# Substitutions in a nanobody designed against a bacterial nucleotidyltransferase domain-containing protein

The target was a bacterial nucleotidyltransferase domain-containing protein.

Target sequence: MKRSNEHIKSKVKQILETVAPNARILLYGSRARGDAKSDSDWDLLVILNKEKIEPSDYELISYPIYELGWEIGEQFSVKLYSKAEWKKRSFTPFYKNVEREAVIL

Starting nanobody, numbered sequentially rather than by an antibody scheme: QVKLQESGGGLVQPGGSLRLSCASSVPDVTILIAGWYRQAPGKQRELVAGILSNGNTYYADSVKGRFTISRDDAKNTVFLQMNSLTTEDTAVYYCNAEIWLDGEYYEYWGQGTQVTVSS

All structures and effects came from comparing computed models of the complex, and none was measured.

## 1. Glu98Leu

Glu98, in the binder's CDR3, hydrogen-bonded to target Tyr58 and Tyr66 and packed against the former. The Glu98Leu variant showed essentially no change in predicted affinity and was not retained. Leucine kept the packing without either hydrogen bond, suggesting that those bonds contributed little overall.

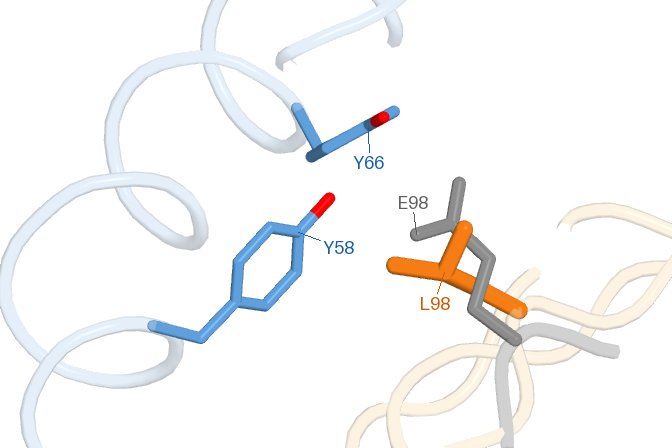
Glu98Leu, with the old side chain in gray, the new one in orange, and target Tyr58 and Tyr66 in blue. These views use one predicted model apiece and draw its polar contacts as dashes; a bond that most other predictions lack is treated as absent in the text.

## 2. Ser53Ala

Ser53 in CDR2 hydrogen-bonded to target Glu59 and Tyr63 and lay against that tyrosine. Compared with the baseline, Ser53Ala had the advantage in predicted binding and was carried forward. Only the backbone hydrogen bond to Tyr63 remained. The contacts do not explain the gain, although the hydroxyl's bonds may not have repaid the cost of shedding water.

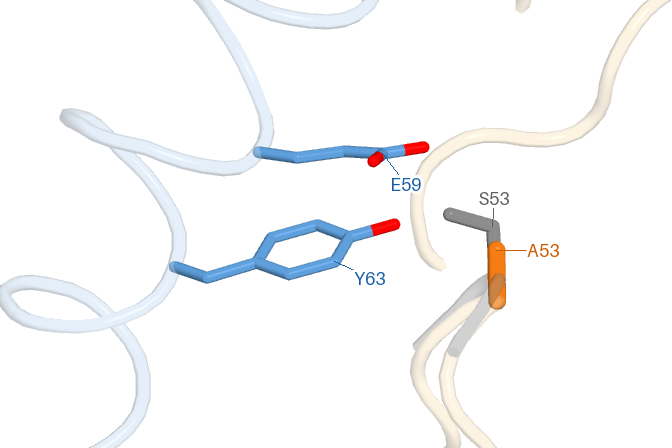
Ser53Ala beside target Glu59 and Tyr63.

## 3. Leu32Trp, Ile33Met, Tyr58Phe and Glu98Met

In CDR1, Leu32 contacted target Tyr58 and Tyr63, and Ile33 contacted target Tyr58, Tyr66 and Trp70. The binder's own Tyr58 met Trp70, while its Glu98 bonded to target Tyr58 and Tyr66. The combined effect on predicted binding was strongly detrimental. Trp32 spread along the target helix, but Met98 only grazed Tyr66, and binder Trp100 lost target Ile53 and Glu54. Added CDR1 bulk may have disturbed CDR3.

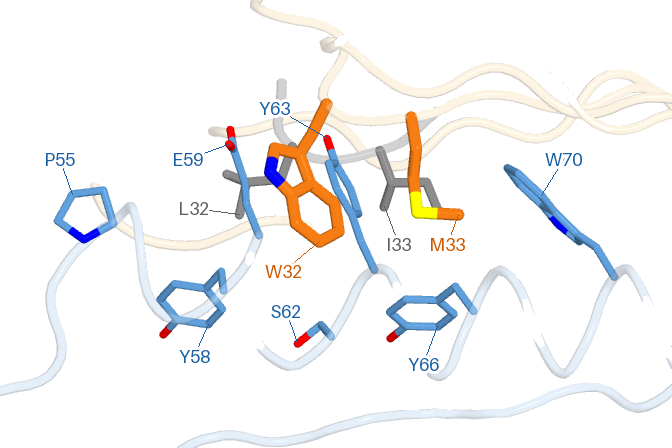
Leu32Trp and Ile33Met near target Tyr58, Tyr63, Tyr66 and Trp70.

## 4. Thr57Ala and Trp100Phe

Thr57 in CDR2 scarcely reached target Trp70, whereas Trp100 in CDR3 covered target Ile53, Glu54 and Pro55. The variant's predicted binding fell far short of the baseline. It could not be placed reliably on the target, so the cause remained uncertain, though phenylalanine offers less packing surface than tryptophan.

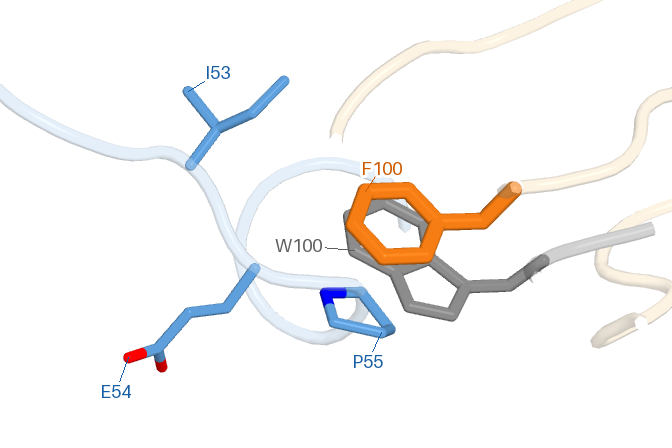
Trp100Phe with target Ile53, Glu54 and Pro55.

## 5. Ile33Arg and Asn54Ile

Binder Ile33 sat among target Tyr58, Tyr66 and Trp70, and Asn54 in CDR2 rested on target Tyr63. Predicted affinity after both substitutions stood above that of the baseline, and both were adopted. Arg33 packed against and hydrogen-bonded to target Tyr58 and Tyr66, while Ile54 made no consistent contact. Arginine's flat, charged tip suits tyrosines, making it the likelier contributor, although it was not tested alone.

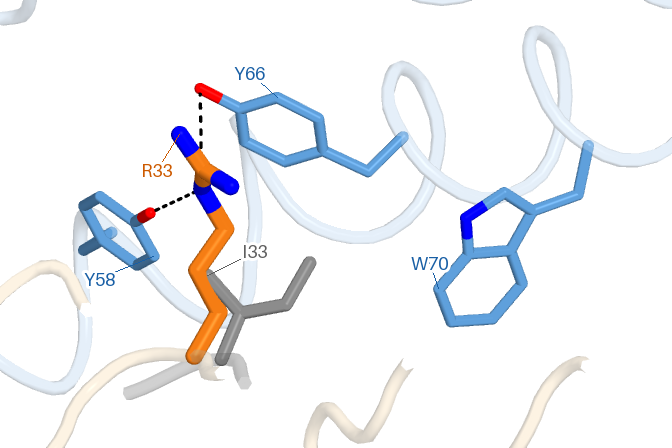
Ile33Arg among target Tyr58, Tyr66 and Trp70.

## 6. Ile54Asn and Tyr105Ala

Binder Ile54 lacked a stable partner. Tyr105 in CDR3 packed against target Ile53, Tyr58 and Leu80 and bonded to the backbone of Val78 and Leu80. The variant produced no appreciable change in computed affinity, and the baseline was kept. Asn54 regained target Tyr63, while Ala105 touched target Tyr58 and formed a backbone hydrogen bond to Lys79. Either the large ring was dispensable or the new contacts offset its loss.

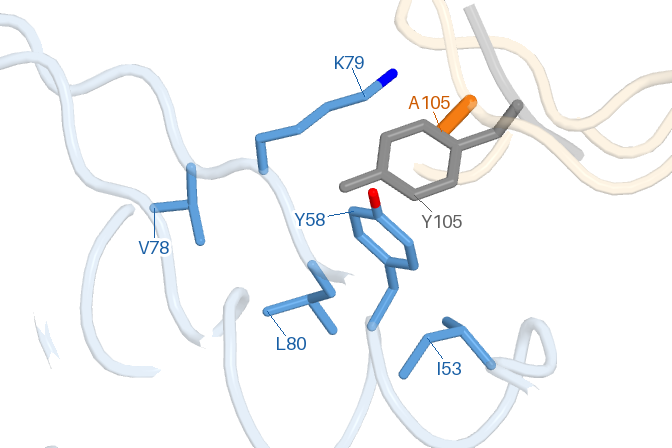
Tyr105Ala near target Ile53, Tyr58, Val78, Lys79 and Leu80.

## 7. Leu52Phe, Tyr58Phe, Glu98Lys and Tyr105Asp

In CDR2, Leu52 lay against target Tyr63, Glu67 and Trp70, and binder Tyr58 against Trp70. Binder Glu98 and Tyr105 shared target Tyr58, with Tyr105 also bonding to the target strand. Predicted binding heavily favored the baseline. Asp105 formed a salt bridge with target Lys79, but the nanobody shifted and its Arg33 left target Tyr58. The new ion pairing apparently could not compensate for the rearrangement.

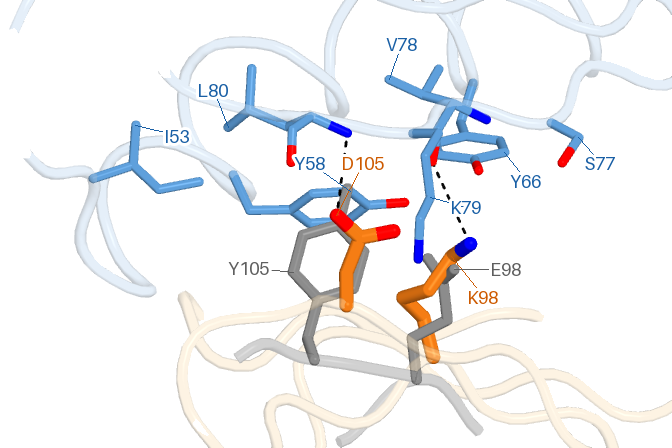
Tyr105Asp and Glu98Lys near target Tyr58, Val78, Lys79 and Leu80.

## 8. Leu32Gly

Binder Leu32 rested on target Pro55 and Tyr58, its backbone bonded to Tyr63. The modelled effect of Leu32Gly on binding was severely detrimental. Glycine only brushed Tyr63, the nanobody moved, and its Arg33 lost target Tyr58. Leucine probably anchored CDR1 through nonpolar packing, and glycine may also have loosened the loop.

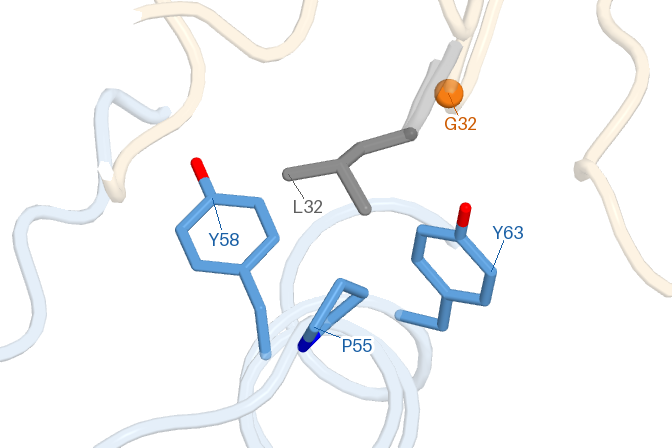
Leu32Gly with target Pro55, Tyr58 and Tyr63.

## 9. Arg33Ile and Glu98Val

Binder Arg33 hydrogen-bonded to target Tyr58 and Tyr66, and binder Glu98 to the former. In predicted binding, the variant greatly underperformed the baseline. In a shifted complex, Ile33 met target Tyr63, Tyr66 and Trp70, and Val98 met target Tyr58. Neither side chain can hydrogen-bond, so removing both polar groups may have left the tyrosines poorly satisfied.

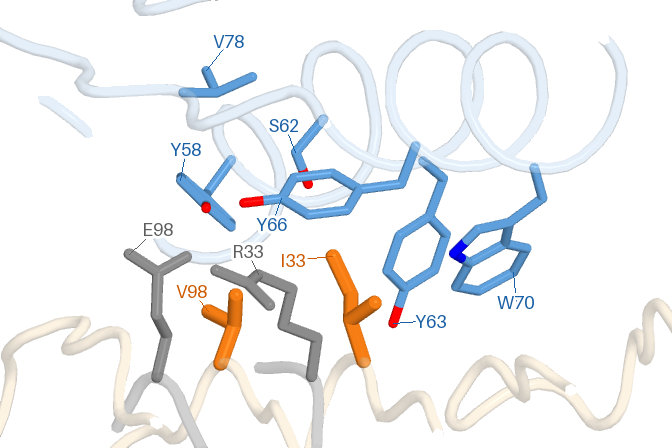
Arg33Ile and Glu98Val near target Tyr58, Tyr63, Tyr66 and Trp70.

## 10. Arg33Val and Tyr105Ala

Binder Arg33 engaged target Tyr58 and Tyr66, while binder Tyr105 bonded to target Val78 and Leu80. Expected affinity after these substitutions lay far below the baseline. The nanobody was displaced, with Val33 against target Tyr66 and Trp70 and Ala105 against target Tyr58. Because Tyr105Ala had been tolerated in design 6, losing arginine was the more plausible cause.

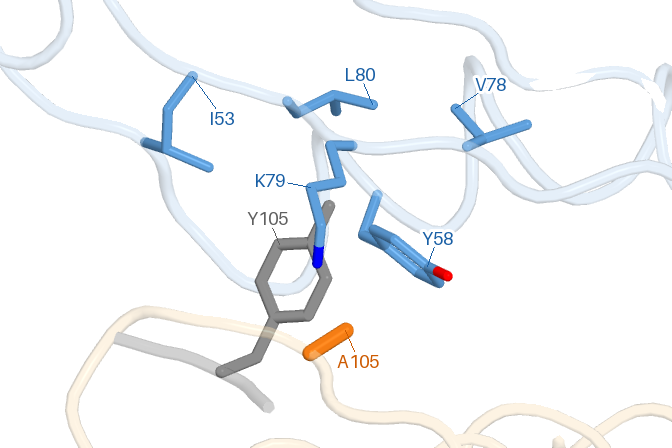
Tyr105Ala beside target Ile53, Tyr58, Val78 and Leu80.

## 11. Leu52Thr and Tyr58Trp

Binder Leu52 and Tyr58 both lay against target Trp70, and the leucine also reached Tyr63 and Glu67. The variant showed a large loss in predicted affinity. Both replacements still touched Trp70, but Thr52 lost Glu67, and contacts of binder Leu32 and Arg33 broke as the complex rearranged. A shorter polar residue, a larger ring, or both may have fitted this helix poorly.

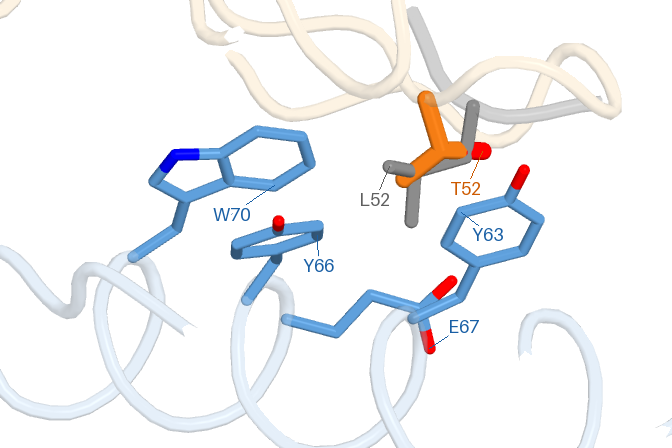
Leu52Thr with target Tyr63, Tyr66, Glu67 and Trp70.

## 12. Ala53Arg, Ile54Asn, Tyr105Ala and Tyr106Asn

Binder Ala53 and Tyr106 only grazed target Tyr63 and Arg89, respectively. Binder Ile54 had no regular partner, and Tyr105 spanned target Ile53, Tyr58 and the strand. The predicted binding advantage went to the variant, which became the baseline.

Arg53 formed a salt bridge with target Glu59 and a backbone hydrogen bond to Tyr63. Asn54 and Ala105 behaved as in design 6, and Asn106 hardly reached target Lys79. Since the substitutions shared with design 6 had been neutral together, the salt bridge was the likeliest source of the gain, although Tyr106Asn could not be excluded.

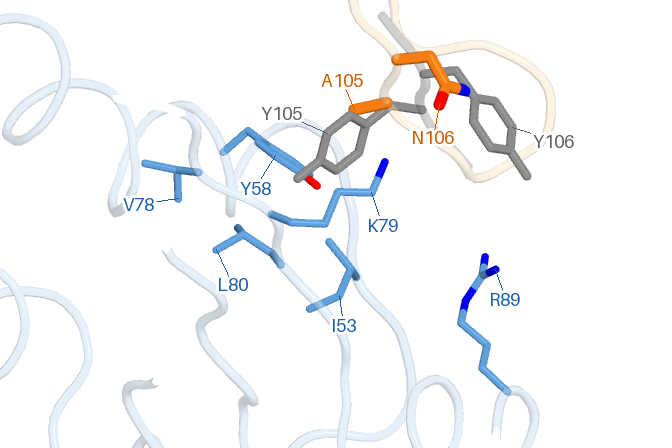
Tyr105Ala and Tyr106Asn near target Tyr58, Lys79, Leu80 and Arg89.

## 13. Arg53Met, Asn56Lys, Trp100Asp and Ala105Val

In CDR2, Arg53 paired with target Glu59 and Asn56 with Glu67. In CDR3, Trp100 covered target Ile53 through Pro55 and shared target Tyr58 with Ala105. The computed effect on binding was highly unfavorable. Lys56 gained a salt bridge to Glu67 and Val105 kept alanine's contacts, but the Glu59 bridge vanished, Asp100 made almost no contact, and the nanobody moved. These losses probably outweighed the new pairing.

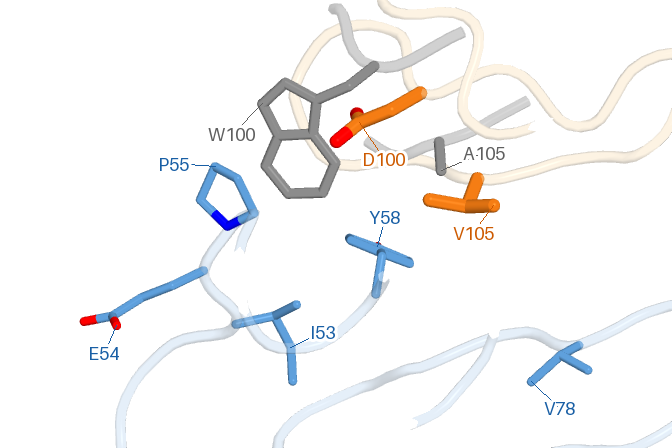
Ala105Val and Trp100Asp near target Ile53, Glu54, Pro55 and Tyr58.

## 14. Arg33Trp and Asn106Trp

Binder Arg33 packed against and bonded to target Tyr66, while binder Asn106 skimmed target Lys79. The variant's modelled binding trailed the baseline by a wide margin. Trp33 preserved both interactions with Tyr66, and Trp106 settled against Lys79, so the contacts did not account for the loss.

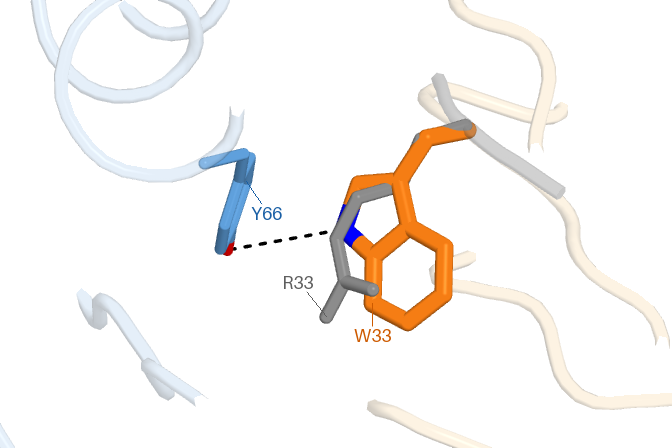
Arg33Trp beside target Tyr66.

## 15. Leu32His

Binder Leu32 covered target Pro55 and Tyr58. Predicted affinity after Leu32His stood below that of the baseline. Histidine contacted target Tyr58, Glu59 and Tyr63 but not Pro55, and binder Arg33 and Arg53 lost hydrogen bonds. A rigid, polar ring seemed to suit this site less well than an aliphatic chain.

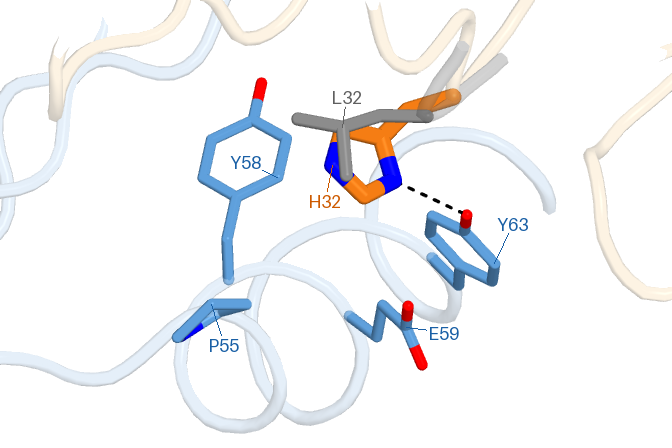
Leu32His with target Pro55, Tyr58, Glu59 and Tyr63.

## 16. Arg33Phe

Binder Arg33 lay against target Tyr66 and hydrogen-bonded to it. Arg33Phe brought a large loss in computed affinity. Phenylalanine left Tyr66 for target Trp70. Given that tryptophan had kept the Tyr66 contacts in design 14 without preserving predicted binding, arginine's charge or flexible reach may have mattered more than its hydrogen bond.

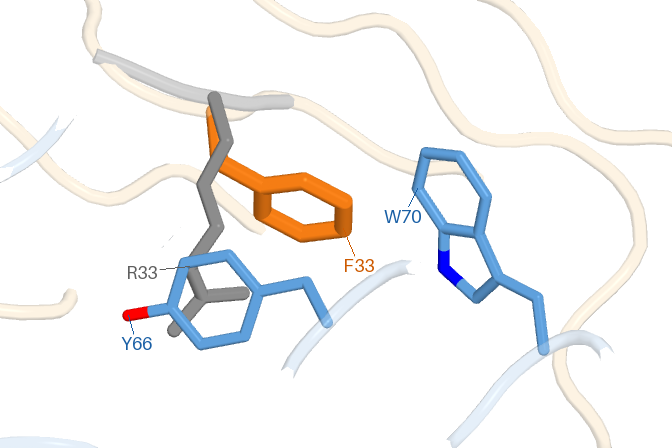
Arg33Phe near target Tyr66 and Trp70.

## 17. Trp100Arg

Binder Trp100 stretched across target Ile53, Glu54, Pro55 and Tyr58. Against Trp100Arg, the baseline held a large advantage in predicted binding. Arginine retained only Pro55 and Tyr58 and formed no salt bridge with Glu54. This patch apparently favored a broad aromatic surface over a complementary charge.

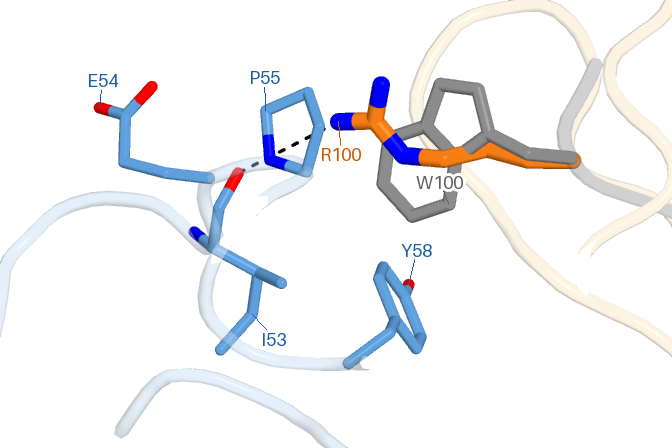
Trp100Arg with target Ile53, Glu54, Pro55 and Tyr58.

## 18. Leu32Ser, Arg33Pro, Asn54Lys and Asn56Trp

Binder Leu32 touched target Pro55 and Tyr58, while binder Arg33, Asn54 and Asn56 engaged target Tyr66, Tyr63 and Glu67, respectively. The predicted effect on binding was strongly detrimental. Ser32 bonded to Tyr63 without leucine's packing, Lys54 made only marginal contact, and Pro33 and Trp56 both reached target Trp70. Designs 8 and 16 suggested that replacing the two CDR1 residues could explain much of the loss.

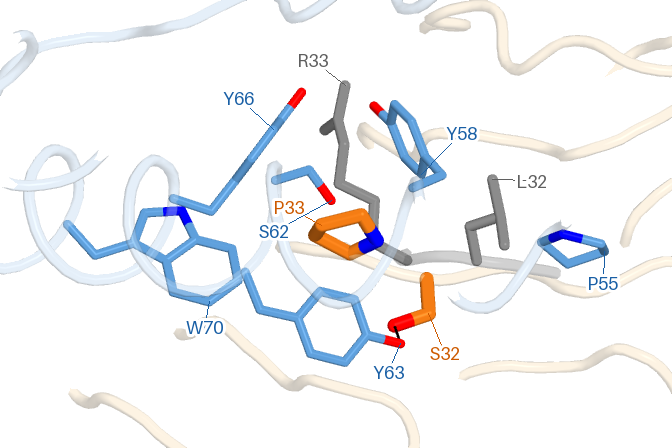
Arg33Pro and Leu32Ser near target Pro55, Tyr58, Tyr63, Tyr66 and Trp70.

## 19. Leu32Met, Asn56Asp, Tyr58Val and Glu98Trp

Binder Leu32 and Glu98 both touched target Tyr58, while binder Asn56 and Tyr58 met target Glu67 and Trp70, respectively. The variant's predicted binding paralleled the baseline, which was kept. Met32 preserved leucine's contacts, Val58 still met Trp70, and Trp98 lay along target Ser77 to Lys79. Asp56 placed a negative charge near Glu67, so repulsion may have cancelled gains elsewhere.

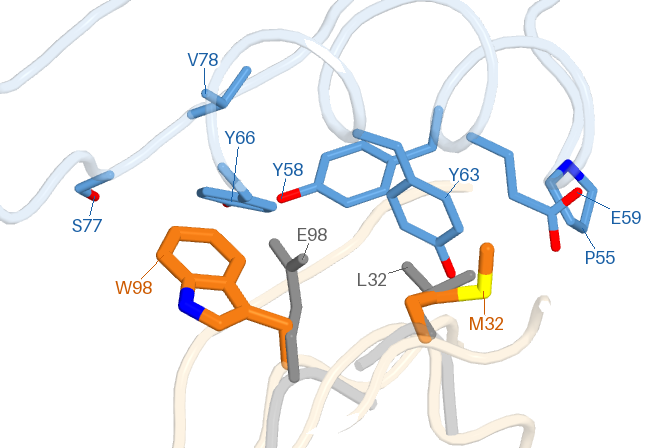
Leu32Met and Glu98Trp near target Pro55, Tyr58, Glu59, Ser77 and Val78.

## Final design and target preferences

Design 12 was the best overall, with predicted binding far above that of the starting nanobody. Its net substitutions were Ile33Arg, Ser53Arg, Tyr105Ala and Tyr106Asn.

Final sequence: QVKLQESGGGLVQPGGSLRLSCASSVPDVTILRAGWYRQAPGKQRELVAGILRNGNTYYADSVKGRFTISRDDAKNTVFLQMNSLTTEDTAVYYCNAEIWLDGEANEYWGQGTQVTVSS

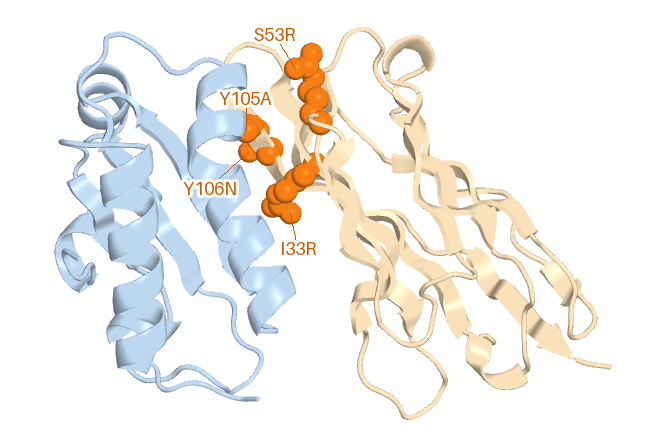
The final complex, with the target in pale blue, the binder in pale orange, and side chains that differ from the start as orange spheres.

The predictions favored a binder that engages the aromatic helical surface of target Tyr58, Tyr63, Tyr66 and Trp70, together with the patch around Pro55. Single substitutions gave the clearest support for three binder features: an aliphatic chain at position 32 (leucine, or possibly methionine), arginine at 33 against target Tyr66, and tryptophan at 100. Combined substitutions suggested, less firmly, keeping leucine at binder position 52 and placing arginine at 53 opposite target Glu59. Binder positions 98 and 105 were more permissive, accepting very different side chains in some backgrounds.

The predictions disfavored glycine or histidine at binder position 32, hydrophobic replacements for Arg33, and charged replacements for Trp100. Every design that shifted the nanobody on the target had much weaker predicted binding, even when it gained a salt bridge.